# Side-chain swaps in a minibinder for a Thermoanaerobacter head-tail adaptor

The target was a phage head-tail adaptor from Thermoanaerobacter, a type of protein that helps join a phage's capsid to its tail. The site spanned its N-terminal helix and the neighboring strands and loops, which a 67-residue minibinder faced with two helices.

Target sequence: MVIETLRKSHLQLIEEVPTEVMILRTTKDEDGAGGFIETGETKIGPIKVRITPITRAIRNTYSEAGETTKEQWQIFAPYDADIRQKDRLEYEDKELEIIRVTKRWYRGEVYAIQCEAEEVS

Starting binder: DDERVLDFLFRMFEVLQEDGPEAFVENMEYLYDFLASFADYGDPKFTRRIRKLRRRMKRFLRRVRRR

A model of the two together, with the target as the first chain:
Amino acid sequence: MVIETLRKSHLQLIEEVPTEVMILRTTKDEDGAGGFIETGETKIGPIKVRITPITRAIRNTYSEAGETTKEQWQIFAPYDADIRQKDRLEYEDKELEIIRVTKRWYRGEVYAIQCEAEEVS
Amino acid sequence: DDERVLDFLFRMFEVLQEDGPEAFVENMEYLYDFLASFADYGDPKFTRRIRKLRRRMKRFLRRVRRR
Repeated sequence: MVIETLRKSHLQLIEEVPTEVMILRTTKDEDGAGGFIETGETKIGPIKVRITPITRAIRNTYSEAGETTKEQWQIFAPYDADIRQKDRLEYEDKELEIIRVTKRWYRGEVYAIQCEAEEVS
Repeated sequence: DDERVLDFLFRMFEVLQEDGPEAFVENMEYLYDFLASFADYGDPKFTRRIRKLRRRMKRFLRRVRRR
């Protein structure tokens, strides 16, 4: 089936030059007063991905931000990767936080996950 | 390998044409960026073929956008 071929081929390309990452996710529970408390961290993975810095000087950057001391990173992940906004991971002695997750899909089914991340601290 | 890359691209071209022109362009740009992540890495033969495919994709995207 076409979607299965797309998912498999995308994964096989990642596996040519993989980076394995462990995802750290903060868990929260209700505190009984309408708020939340952090109950710990869950580790998810390892997940094989491709990670590259975002090197383009985007129009938004030229318009307003210009420079930042934080590098931004693009992550290419398998369609079934359990990666969410605010998840953290370590890469090249850096801690990265996921700031955006974009699903790439065909006819209502996901074939790839694209993430944007930035360095924490 | 080259066969895996070509199969991936072939399937993506077929698939994405069905989703309309905006979705097609967005997903082709994703594929271009995804392949770029391999361009400076690994086997020189693999890297050269990735660069060749990216150039073909870029030319194709220009033709689609001109319409």

All structures and effects on binding came from computational prediction, and none was measured. Each step changed the parent sequence, meaning the best design up to that point, and was compared with it. All swaps were in the binder.

## Step 1: V15I+F38W

Binder V15, in helix 1, lay against target V2 and L6, while F38, in helix 2, rested on target R50. V15I+F38W was predicted to improve binding, and both swaps entered the parent sequence.

I15 added target T5 and Y106 to its contacts, and W38 spread across target L13, E16, V17 and R50. Elsewhere, binder M12 reached target H10 and binder L16 reached target Y111. The larger side chains likely buried more nonpolar surface, though their contributions could not be separated.

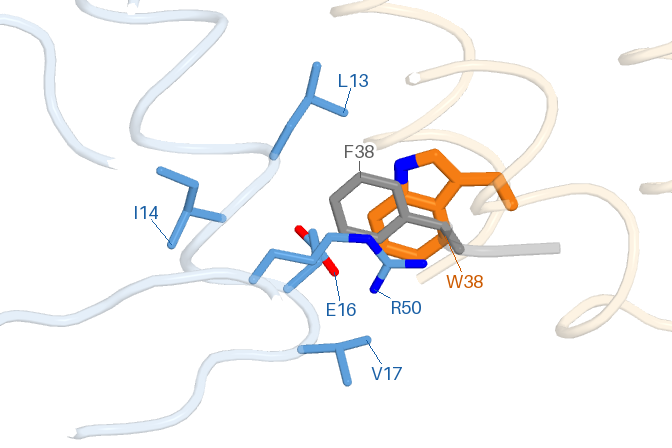
F38W beside target L13, E16, V17 and R50, with the old side chain in gray, the new one in orange and target residues in blue. Throughout, dashed lines are the polar contacts of just the one model drawn; some don't hold up in repeat predictions, and the text doesn't count them.

## Step 2: L16V

Binder L16, in helix 1, touched target L6 and Y111. Put simply, L16V was predicted to make the binder stick less tightly, and it was dropped.

The variant had no reliable placement on the target. Valine is shorter than leucine and may have fallen short of this hydrophobic patch.

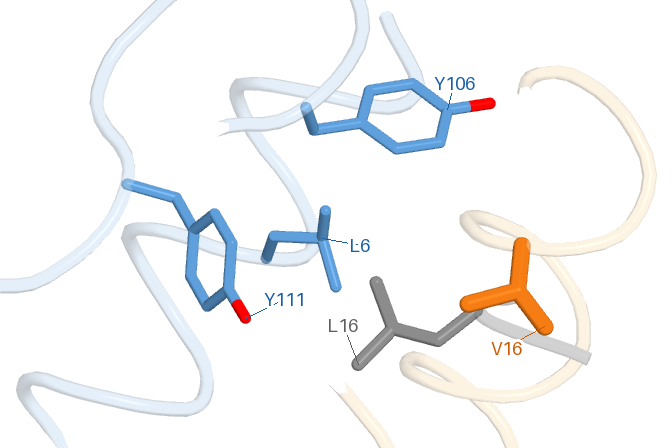
L16V laid onto the earlier design's pose, near target L6, Y106 and Y111.

## Step 3: L9Q

In helix 1, binder L9 leaned on target L13. L9Q was evaluated for its effect on binding, and the computed call was unfavorable, so leucine stayed.

The binding geometry became uncertain. A polar amide was presumably a poor substitute for leucine beside a nonpolar partner.

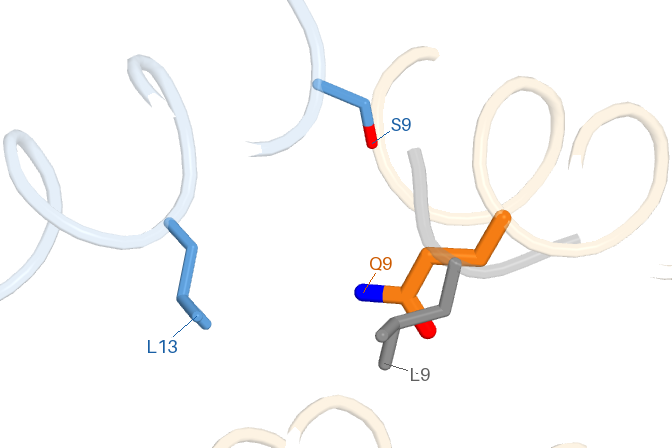
L9Q with target S9 and L13.

## Step 4: V5F

Binder V5, near the start of helix 1, sat against target L13 and E16. With V5F in place, predicted binding fell, and the swap was discarded.

No dependable pose emerged, so the cause could only be inferred: an aromatic ring may have been too bulky beside the target helix.

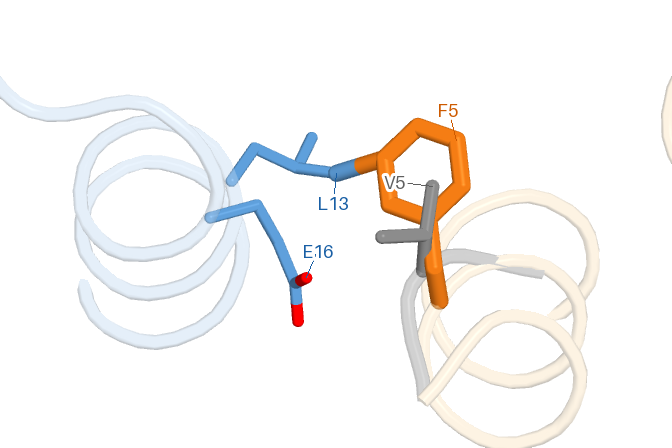
V5F next to target L13 and E16.

## Step 5: Y30R

Binder Y30, in helix 2, hydrogen-bonded to target H10 and nestled among target H10, F76, R104, Y111 and A112. Y30R was expected to impair binding severely and was not kept.

The variant could not be positioned with confidence. Arginine removed the phenol ring from a largely aromatic pocket and would have brought positive charge near target R104, either of which could account for the result.

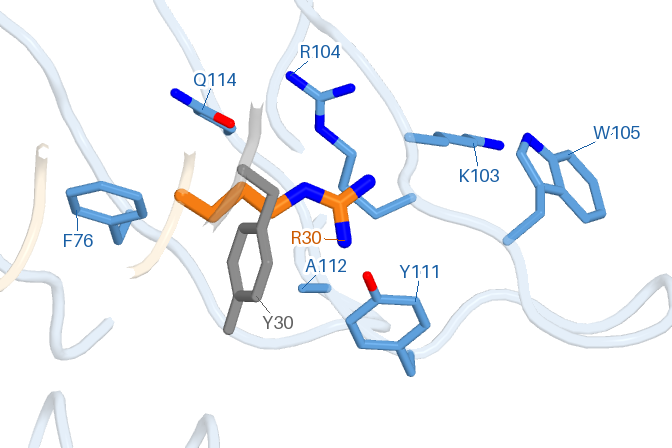
Y30R laid onto the earlier design's pose, among target F76, R104, Y111, A112 and Q114.

## Step 6: M12L+L16H

In helix 1, binder M12 contacted target L6, S9, H10 and Y111, and binder L16 shared L6 and Y111. Put simply, M12L+L16H was expected to make the binder stick far less tightly. Neither swap was retained.

The complex had no well-defined arrangement. Leucine may have lacked methionine's flexible reach, or histidine may have been too polar for the patch, but the pairing left the cause open.

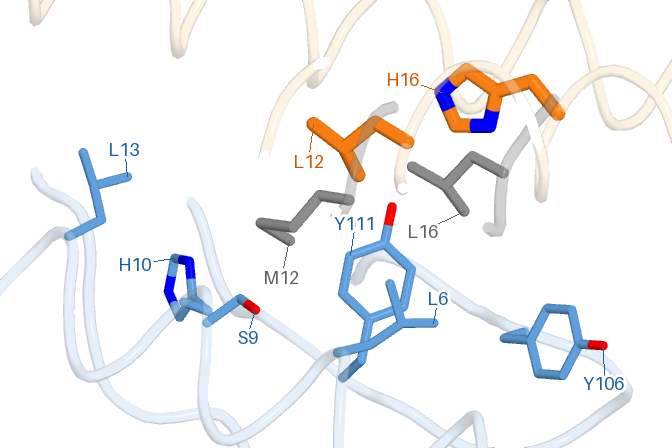
M12L+L16H facing target L6, S9, H10, Y106 and Y111.

## Step 7: Y30F+S37T

Binder Y30 held its hydrogen bond to target H10. Farther along helix 2, S37 touched target T52 and hydrogen-bonded to target R50 through both backbone and side chain. Y30F+S37T was evaluated, and the predicted effect on binding was strongly unfavorable, leaving the parent sequence unchanged.

No trustworthy pose was found. Phenylalanine lacks the hydroxyl that bonded to H10, while threonine's extra methyl might have crowded the R50 contact. Either or both could have mattered.

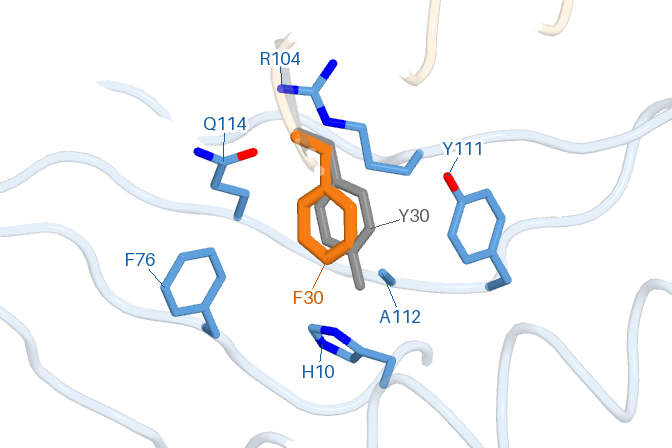
Y30F surrounded by target H10, F76, R104, Y111 and A112.

## Step 8: F34L

Binder F34, in helix 2, packed against target H10, L13 and F76. With F34L in place, predicted binding rose sharply, and the swap joined the parent sequence.

L34 kept target L13 and F76 but left H10, and binder S37 now reached F76 too. The ring may have been oversized, with leucine letting helix 2 settle more snugly.

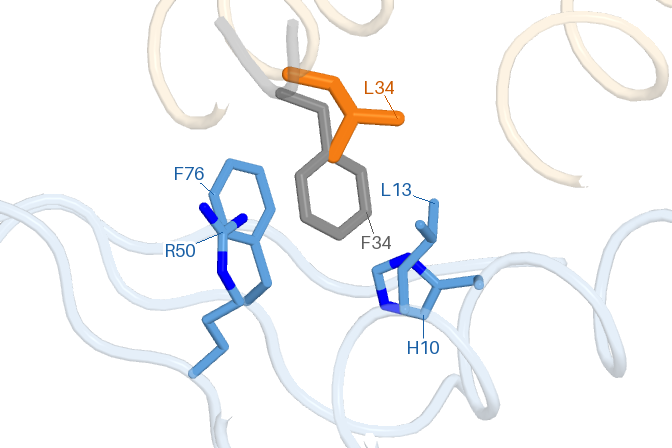
F34L among target H10, L13, R50 and F76.

## Step 9: D19T

Binder D19, late in helix 1, touched target Y106 and formed a salt bridge with target R107. D19T was predicted to weaken binding a great deal, so aspartate remained.

T19 still met Y106, but as a neutral residue it could not form the salt bridge. Binder L9 and W38 also lost target L13, and binder M12 lost target H10. The charge pair seemingly helped seat the whole binder.

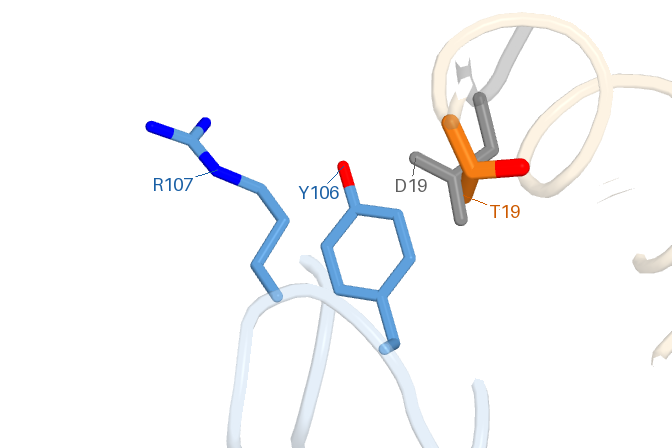
D19T beside target Y106 and R107.

## Step 10: V5I

Binder V5 still rested on target L13 and E16. Put simply, V5I left the binder predicted to stick about as tightly as before, and valine was retained.

I5 touched the same residues, while a salt bridge between binder E29 and target R104 disappeared. The position apparently tolerated an extra carbon, though not the ring of step 4.

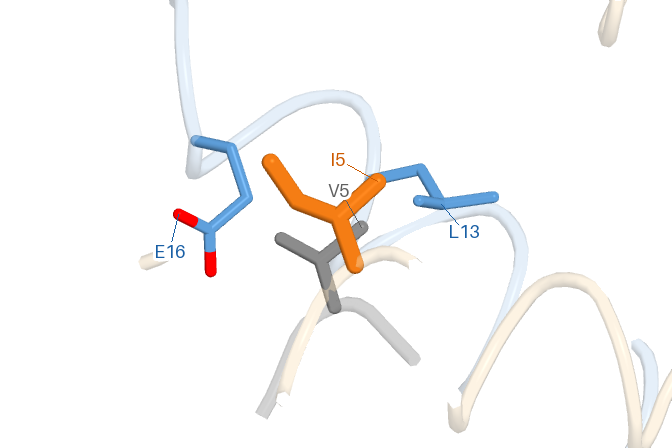
V5I against target L13 and E16.

## Step 11: W38I

Binder W38 covered target L13, E16, V17 and R50. W38I was evaluated for binding, and the modelled verdict was unfavorable, so tryptophan stayed.

I38 only grazed R50. Binder Y41 came away from target V17, binder L9 from target L13 and binder M12 from target H10. The broad indole evidently bridged a span that isoleucine could not.

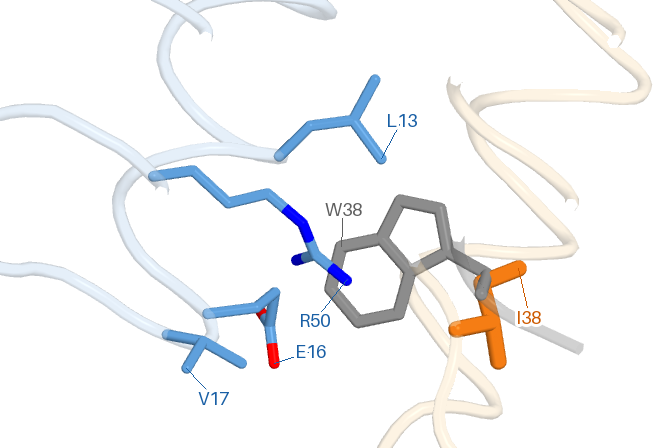
W38I with target L13, E16, V17 and R50.

## Step 12: L9Q

L9Q was tried again, now in a parent sequence carrying L34, where binder L9 still contacted target L13. With L9Q in place, expected binding fell steeply, and the swap was set aside.

Q9 made no consistent contact with the target. As in step 3, the position seemed to need nonpolar character, perhaps also to support the binder's own helix packing.

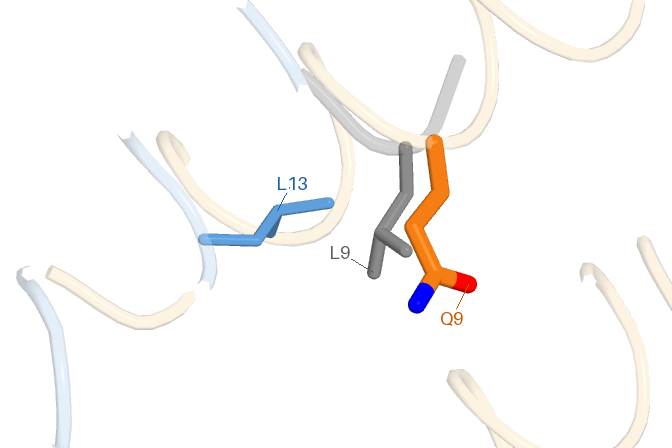
L9Q near target L13.

## Step 13: V5Y+I15W

In helix 1, binder V5 touched target L13 and E16, and binder I15 touched target V2, T5 and L6. V5Y+I15W was predicted to impair binding badly and was rejected.

The variant lacked a convincing pose. Large rings may have propped the binder away from the target helix. That agreed with V5F, but the effect of tryptophan alone remained unknown.

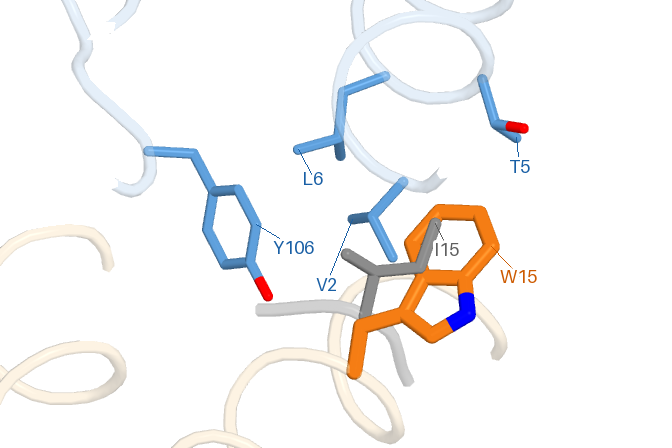
I15W beside target V2, T5, L6 and Y106.

## Step 14: L34I

Binder L34 sat against target L13 and F76. Put simply, L34I was computed to make the binder stick much less tightly, and leucine was kept.

I34 met the same partners, but binder S37 lost both target F76 and its backbone hydrogen bond to target R50, and binder M12 lost target H10. Isoleucine branches closer to the backbone than leucine, which may have nudged helix 2 out of position.

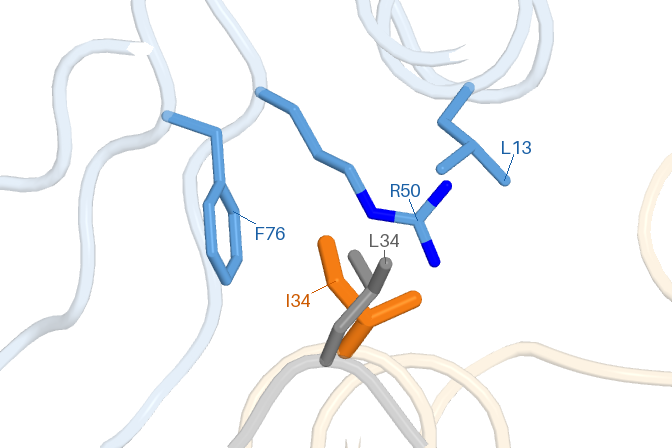
L34I among target L13, R50 and F76.

## Step 15: M12E+I15V

Binder M12 lay along target L6, S9, H10 and Y111, with binder I15 on target V2, T5 and L6. M12E+I15V was evaluated, and the call on predicted binding was unfavorable. Neither swap went forward.

E12 instead touched target V2 and hydrogen-bonded to target Y106, V15 merely brushed target R107, and binder D33 met target Q114. These new partners suggested a shifted binder, perhaps because glutamate resisted burial, although the smaller valine could also have contributed.

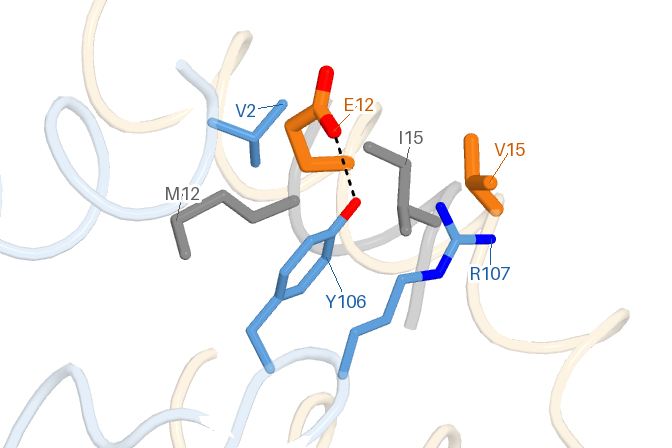
M12E+I15V near target V2, Y106 and R107, with the old binder laid onto the new pose.

## Step 16: F8I

Binder F8, in helix 1, rested on target S9, Q12 and L13. With F8I in place, modelled binding rose, and the swap was adopted into the parent sequence.

I8 kept those partners. Binder Y41, in the loop after helix 2, gained a hydrogen bond to target E16, while binder V5 and L9 lost target L13. A compact side chain may have suited the target helix better, though this mixed exchange did not fully explain the gain.

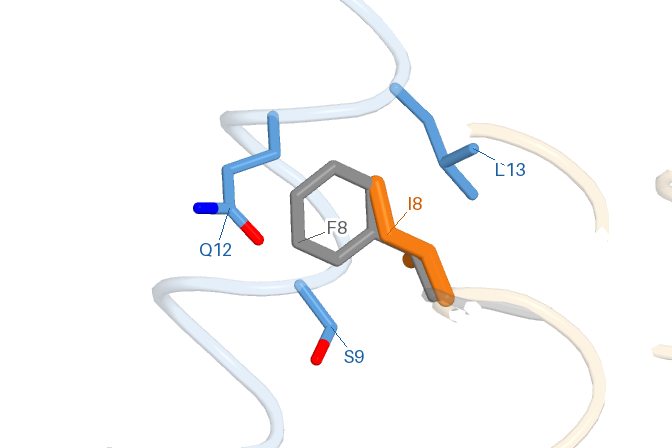
F8I against target S9, Q12 and L13.

## Step 17: L34M

Binder L34 again began against target L13 and F76. L34M was expected to impair binding and was not carried forward.

M34 preserved these contacts, and binder L9 regained target L13. However, binder S37 lost target F76, binder W38 lost target L13, and binder Y41 lost its hydrogen bond to target E16. Taken with phenylalanine and isoleucine, this suggested that leucine's particular shape mattered beyond its hydrophobicity.

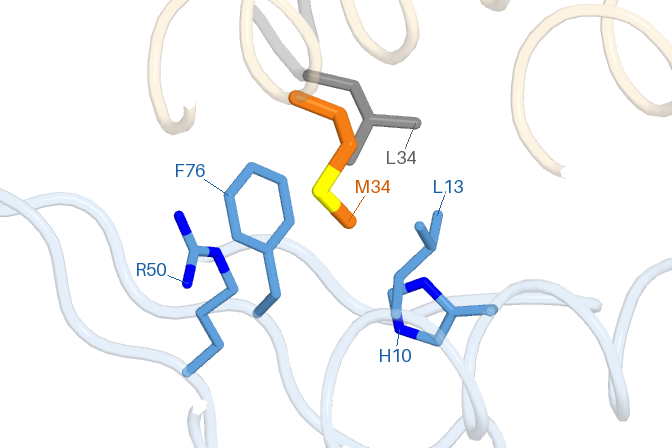
L34M with target H10, L13, R50 and F76.

## Step 18: R11W

Binder R11, in helix 1, lay against target T5. Put simply, R11W was predicted to loosen the binder's hold, so arginine stayed.

W11 touched target T5 and L6, and binder V5 regained target L13, but binder I15 lost T5. The indole may have displaced its neighbor, although the contacts alone did not settle the cause.

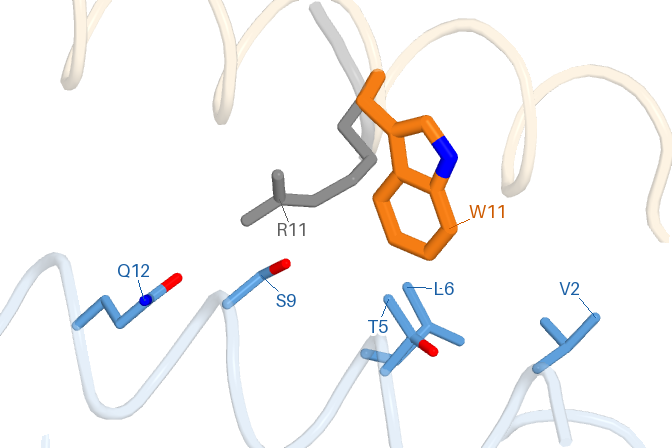
R11W beside target V2, T5, L6, S9 and Q12.

## The final design and the target's preferences

The best design came from step 16 and carried F8I+V15I+F34L+F38W. It was predicted to bind far better than the starting binder, with a confidently modelled interface.

Final binder: DDERVLDILFRMFEILQEDGPEAFVENMEYLYDLLASWADYGDPKFTRRIRKLRRRMKRFLRRVRRR

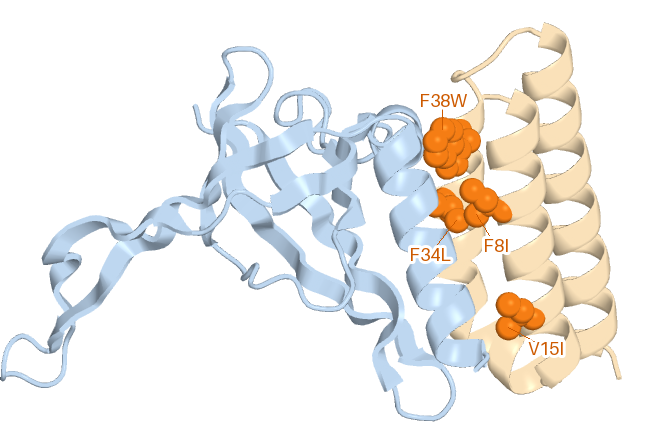
The whole final complex, with the target in pale blue, the binder in pale orange and side chains differing from the start as orange spheres.

Along binder helix 1, the predictions favored nonpolar side chains of moderate size facing the target helix: valine or isoleucine at 5, isoleucine at 8 and leucine at 9 and 16. M12 and I15 also lined this face, though they were tested only in paired swaps. Aspartate at 19 supplied the negative charge for target R107.

On binder helix 2, the predictions favored tyrosine at 30 for the pocket around target H10, leucine specifically at 34 against target L13 and F76, and a broad tryptophan at 38 reaching from target L13 to R50. Binder S37 hydrogen-bonded to target R50 but was never changed alone.

The changes to avoid, according to the predictions, were aromatic rings at binder positions 5, 8, 11 and 34, glutamine at 9, arginine at 30, smaller side chains at 16 and 38, and loss of the charge at 19.